Substitutions in a minibinder against a GYD domain-containing protein

The target is a bacterial GYD domain-containing protein.

Target sequence: MQFVTLAKAAPGRAKDLFGGGLAHLNSLAQQHGIHIQVAMITYGGYDLVSVWSAPDQATANRFLRAVAETGLLVTDTMLAVPAESF

Starting binder: SKYFEKVFLEAVRFQVGLAASLVDLARDRAGGSSPPTERKARGIVDHTARKLEALANRLRALLSAETLREFDRLIRELRAEV

Computed backbone of the complex, before any changes:
Amino acid sequence: MQFVTLAKAAPGRAKDLFGGGLAHLNSLAQQHGIHIQVAMITYGGYDLVSVWSAPDQATANRFLRAVAETGLLVTDTMLAVPAESF
Amino acid sequence: SKYFEKVFLEAVRFQVGLAASLVDLARDRAGGSSPPTERKARGIVDHTARKLEALANRLRALLSAETLREFDRLIRELRAEV
């Protein structure tokens, strides 16, 4: 299953996010069996955009709960399919 | 199409499951239920429901009555978290 995440540093957490928090989030992804297909730092309305996959919804849910537990990000995660599927 | 409606319901189920998990997290951090915790939980549910209802409205012409009934059931499940 593929997902797109749009994220911002949580209020007051930008220094932590860019000061090792990104490596921690990548480690969480690996621990949960998440494959990061694309990860971009962005300069605008969002700070991080990623495309990633999980084997199932339960795995994606556990990963996103772990991300929420860090308090580093405010996220919007969407189930995604290739546009050519339609 | 059948595939379009299948993916739509999968996306709704994902959002409902995630919201339930985040509500559970908010309650776990607080060590139970309290007025501030329940306000946060209601906020998560309301935000998720508004997002999904807006999505269903934009896609309404592409969704069968059967799909909309399952959507409504999933929204009720979401709102039962609070």

All structures and binding effects here are computed rather than measured, so they may be mistaken.

1. Q: Does p.Phe4Val, in the binder's first helix, damage binding?
A: It doesn't; predicted binding improves. Like the phenylalanine before it, Val4 rests against target Phe86, so this contact apparently needs no second aromatic ring, though the contacts don't explain the gain. This mutant becomes the reference, the best design so far, on which further mutants are built and judged.

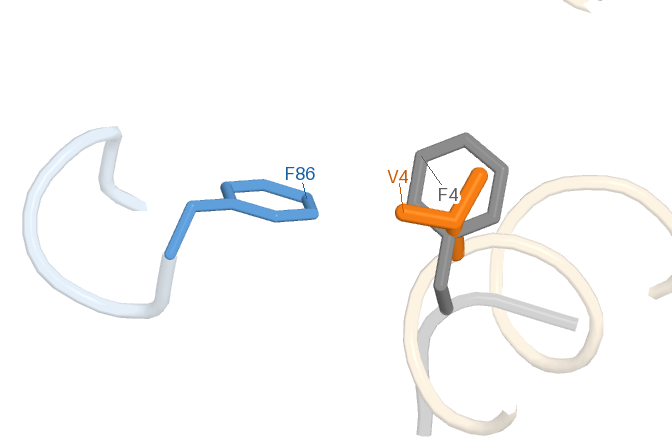
The p.Phe4Val site and target Phe86, with the old side chain gray, the new one orange and the target blue. In every panel, a dashed line is a polar contact in that particular model; only those that persist from model to model count as bonds in the text.

2. Q: Does p.Glu10Tyr, in the same helix, leave binding intact?
A: No, it is predicted to impair binding. Glu10 only grazes target Gln57 and Leu79. The backbone of Tyr10 hydrogen-bonds to Gln57, and binder Gly17 and Ser21 gain hydrogen bonds to target Asn61. These additions leave the decline unexplained, and Glu10 stays.

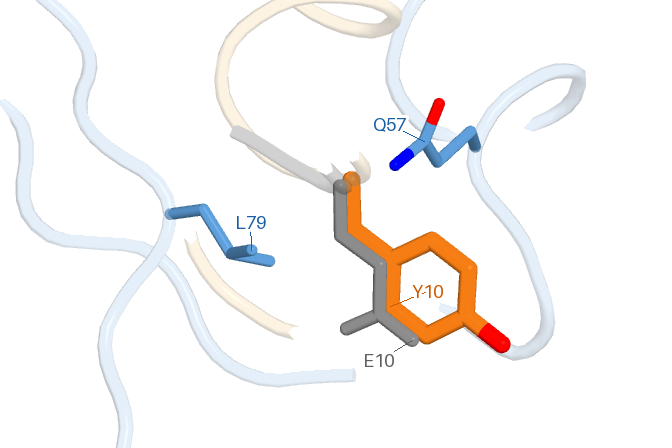
The p.Glu10Tyr site with target Gln57 and Leu79.

3. Q: Does binding rise after p.Leu25Glu, farther along that helix?
A: No, predicted binding falls steeply. Leu25 lies against target Arg65, Ala68 and Glu69, whereas the mutant cannot be placed reliably on the target. Glutamate probably sacrifices nonpolar packing while bringing a negative charge near Glu69. The reference keeps leucine.

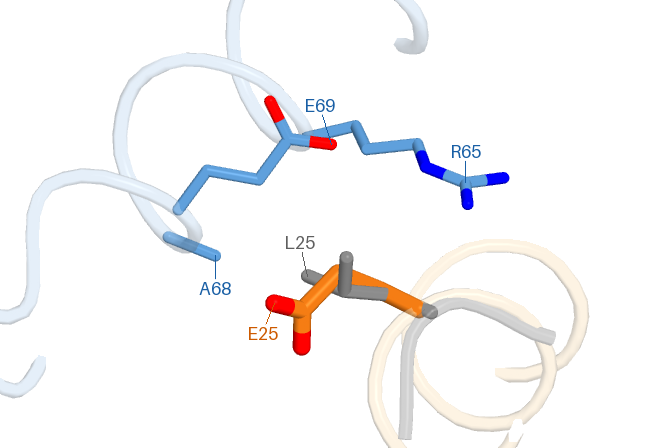
The p.Leu25Glu site with target Arg65, Ala68 and Glu69.

4. Q: Should we worry that p.Val7Ala might hurt binding?
A: Yes, binding is predicted to worsen. Val7, early in the first helix, meets target Val81; alanine loses that contact and merely brushes target Leu79. A methyl group seems too short to fill the space, so valine remains.

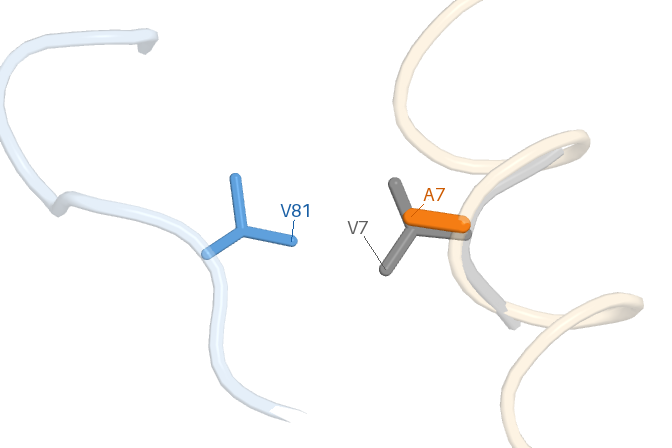
The p.Val7Ala site with target Val81.

5. Q: Could p.Asp28Glu give the binder a tighter hold?
A: No, the modelled hold stays similar. From late in the first helix, either acid forms a salt bridge with target Arg65. The longer glutamate also approaches target Glu69, and that repulsion may offset new hydrogen bonds from binder Gly17 and Ser21 to target Asn61. Asp28 is retained.

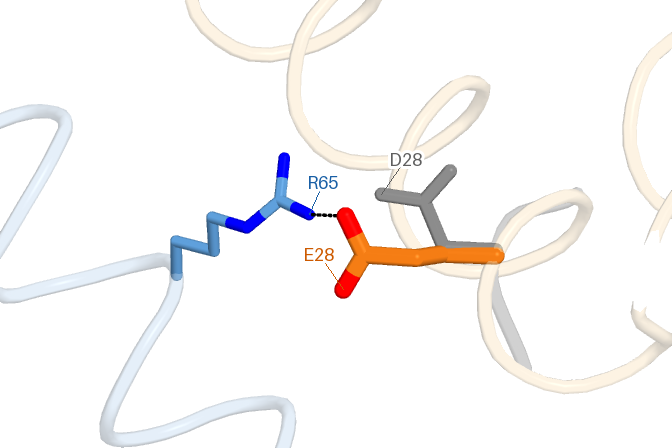
The p.Asp28Glu site with target Arg65.

6. Q: Is the neighbouring p.Arg29Gln neutral as far as binding goes?
A: No, it is predicted to be beneficial. Arg29 leans on target Glu69 and hydrogen-bonds to its backbone, while Gln29 hardly reaches it. Losing these contacts does not account for the improvement. Gln29 joins Val4 in the reference.

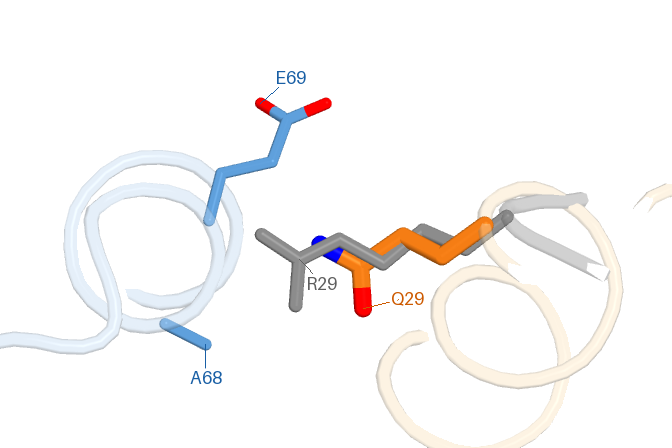
The p.Arg29Gln site with target Ala68 and Glu69.

7. Q: Do p.Ala11Asn, p.Leu18Gln and p.Asp24Glu, together in the first helix, damage binding?
A: They do; predicted binding suffers. Asn11 keeps alanine's contact with target Leu79 and adds a hydrogen bond to its backbone. Gln18 still meets target Leu64, and Glu24 preserves the salt bridge to target Arg65 while adding packing. Binder Phe14 gains contact with target Asn61, but binder Gln15 and Ser21 lose hydrogen bonds to target Thr77 and Arg65, respectively. A polar amide beside Leu64 may be costly, although no substitution can be singled out. None is kept.

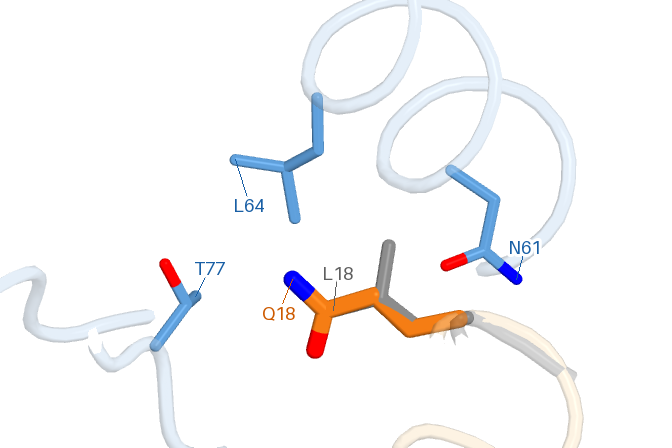
The p.Leu18Gln site with target Asn61, Leu64 and Thr77.

8. Q: Does p.Tyr3Arg, near the binder's amino terminus, leave binding intact?
A: Yes, predicted binding is essentially untouched. Both side chains sit against target Ser85 and Phe86, and arginine adds hydrogen bonds to the serine's side chain and backbone. Competition from water may limit their value. The reference is unchanged.

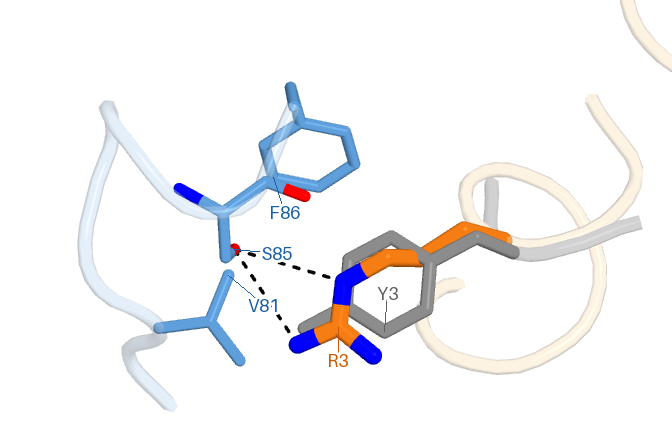
The p.Tyr3Arg site with target Val81, Ser85 and Phe86.

9. Q: Does binding rise after p.Ala11Tyr?
A: No, computed binding stays flat. Ala11 touches Leu79 on a target strand, and tyrosine extends the contact to Met78. There appears to be room for a ring, but it brings no clear benefit here, and this mutant is set aside.

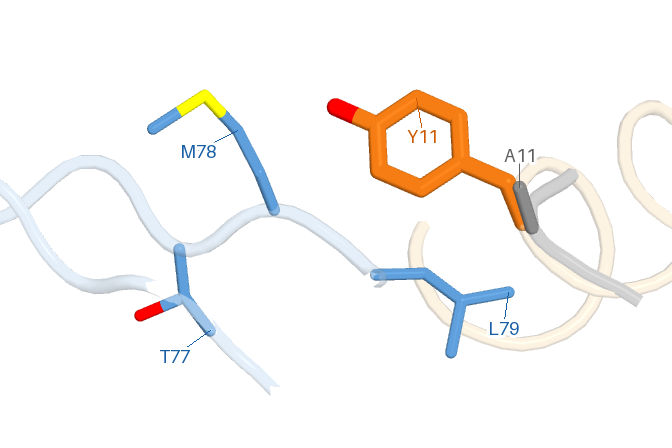
The p.Ala11Tyr site with target Thr77, Met78 and Leu79.

10. Q: Is there reason to fear that p.Leu25Met harms binding?
A: Yes, binding is expected to weaken. Methionine meets the same target residues as leucine: Arg65, Ala68 and Glu69. The backbone hydrogen bond to target Gln57 shifts from binder Glu10 to Arg13, and binder Ser21 loses its bond to Arg65. Leucine's branched shape may fit better than a flexible chain, and it stays.

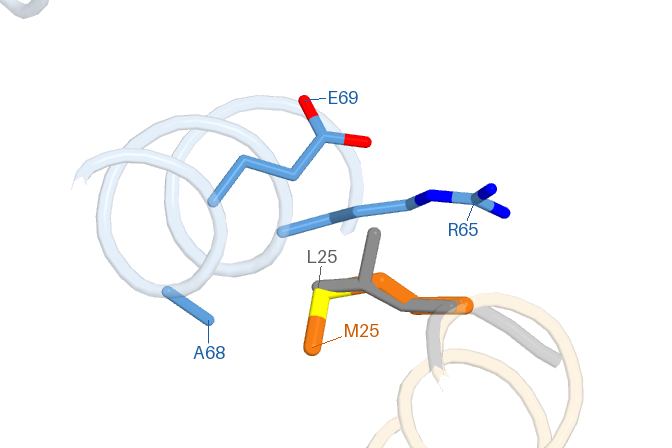
The p.Leu25Met site with target Arg65, Ala68 and Glu69.

11. Q: Could p.Arg13Ser, midway along the first helix, tighten the hold?
A: No, the predicted hold is much the same. Arg13 only skims target Gln57 in the reference. Ser13 hydrogen-bonds to it through the binder's backbone, while binder Glu10 loses the equivalent bond, which looks like an even trade. Arg13 remains.

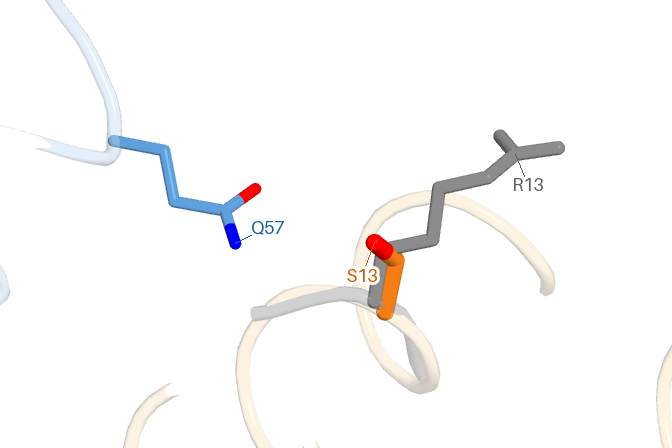
The p.Arg13Ser site with target Gln57.

12. Q: Is p.Lys6Glu a neutral change for binding?
A: Yes, it is predicted to be neutral. Neither residue at this first-helix position makes lasting contact with the target, which may be why reversing the charge is tolerated. Binder Glu10 gains packing against target Met1 and Leu79 without evident benefit. The reference stands.

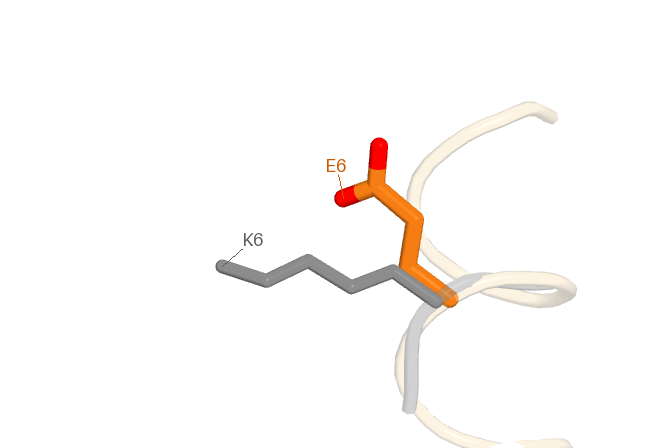
The p.Lys6Glu site, with no target residue near enough to draw.

13. Q: Does p.Val7Tyr damage binding?
A: It doesn't; modelled binding is stable. Tyr7 keeps valine's contact with target Val81 and reaches target Phe86, while binder Tyr3 loses its packing against target Ser85. Gain and loss may cancel, and Val7 is kept.

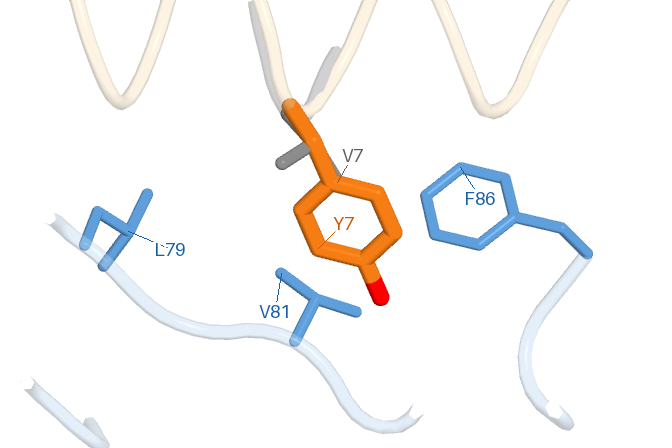
The p.Val7Tyr site with target Leu79, Val81 and Phe86.

14. Q: Does p.Leu18Trp leave binding intact?
A: No, it lowers predicted binding. Leu18 rests on Leu64 in a target helix, and tryptophan spreads onto Arg65 as well. Binder Ser21 loses its backbone hydrogen bond to that arginine, and the bond to target Gln57 passes from binder Glu10 to Arg13. The bulky ring may nudge the helices out of alignment. Leu18 stays.

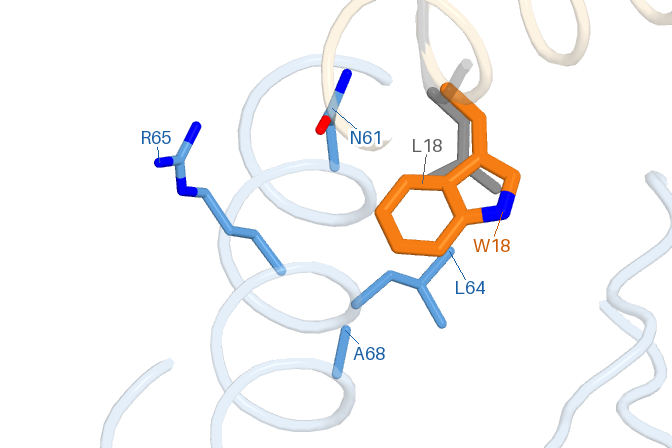
The p.Leu18Trp site with target Asn61, Leu64, Arg65 and Ala68.

15. Q: Does binding increase with p.Tyr3Gln?
A: No, it is predicted to stay level. Glutamine retains tyrosine's contact with target Phe86 but gives up target Ser85, suggesting that the ring is dispensable. The substitution is not adopted.

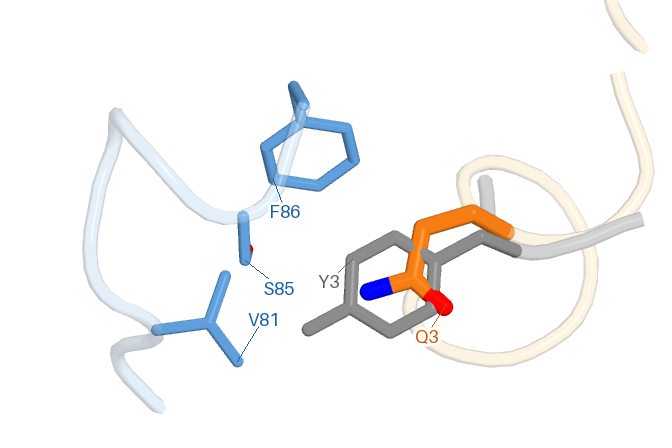
The p.Tyr3Gln site with target Val81, Ser85 and Phe86.

16. Q: Should we worry about combining p.Tyr3Arg, p.Lys6Glu and p.Ala11Tyr?
A: No, together they are predicted to enhance binding. Arg3 stays against target Phe86 and replaces packing on target Ser85 with a hydrogen bond. Glu6, like lysine, makes no persistent contact, and Tyr11 covers target Met78 as well as Leu79. Binder Val7 now also reaches Phe86, and binder Glu10 settles against target Met1 and Leu79. Each substitution looks neutral alone, so small gains may add up or reinforce one another. All three enter the reference.

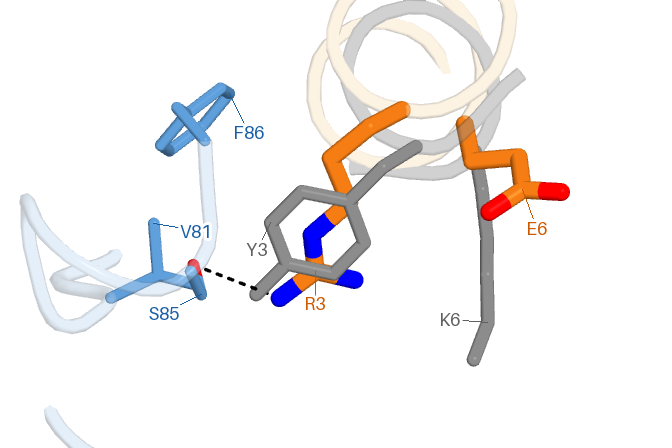
The p.Tyr3Arg and p.Lys6Glu sites with target Val81, Ser85 and Phe86.

17. Q: Could p.Val7Phe, p.Tyr11Val and p.Phe14Ser together give a tighter hold?
A: No, the predicted hold is far looser, and no reliable bound arrangement emerges. In the reference, Val7 meets target Val81 and Phe86, Tyr11 covers target Met78 and Leu79, and Phe14 nestles among target Phe3, Gln57, Leu64 and Thr77. Serine plausibly leaves that last site unfilled, but its effect cannot be separated from the others. None is carried forward.

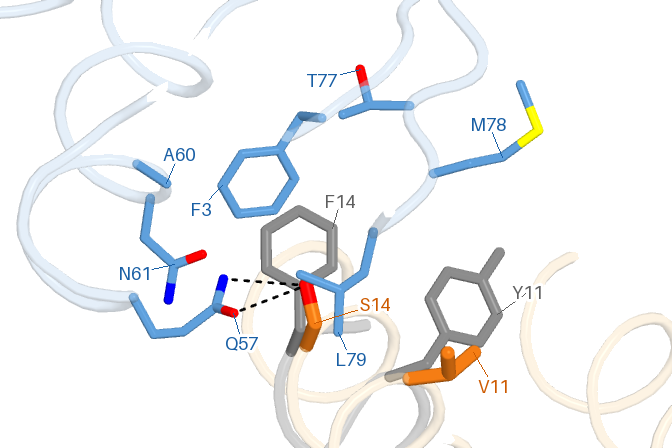
The p.Phe14Ser and p.Tyr11Val sites with target Phe3, Gln57, Ala60, Asn61, Thr77, Met78 and Leu79.

The best design overall is mutant 16, carrying p.Tyr3Arg, p.Phe4Val, p.Lys6Glu, p.Ala11Tyr and p.Arg29Gln. Its predicted binding is far better than the starting binder's, with moderate confidence in the modelled interface.

Final binder: SKRVEEVFLEYVRFQVGLAASLVDLARDQAGGSSPPTERKARGIVDHTARKLEALANRLRALLSAETLREFDRLIRELRAEV

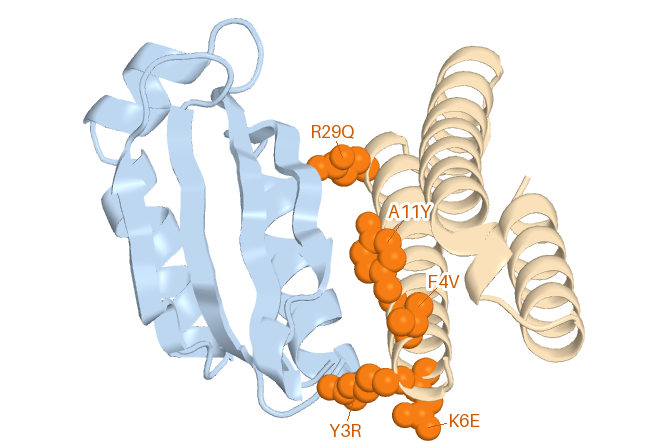
The final complex, with the target pale blue, the binder pale orange and side chains that differ from the start as orange spheres.

What, then, does this target want? The predictions favor a helix with a largely nonpolar face of well-fitted side chains. On the binder, that means valine over phenylalanine at position 4 against target Phe86, more bulk than alanine at 7 against target Val81, and leucines at 18 and 25 along the target helix from Leu64 to Glu69. Binder Phe14 appears to be a central anchor, though it is never changed alone.

Around that face, the favored design keeps salt bridges from binder Asp24 and Asp28 to target Arg65, and from Lys51, in the binder's second helix, to target Asp76. Binder Gln15 and Ser21 hydrogen-bond to target Thr77 and Arg65, respectively. The predictions also prefer glutamine to arginine at binder position 29, and favor Arg3, Glu6 and Tyr11 as a set. They argue against alanine at 7, tyrosine at 10, tryptophan at 18, and methionine or especially glutamate at 25. Extra contacts alone do not reliably improve predicted binding.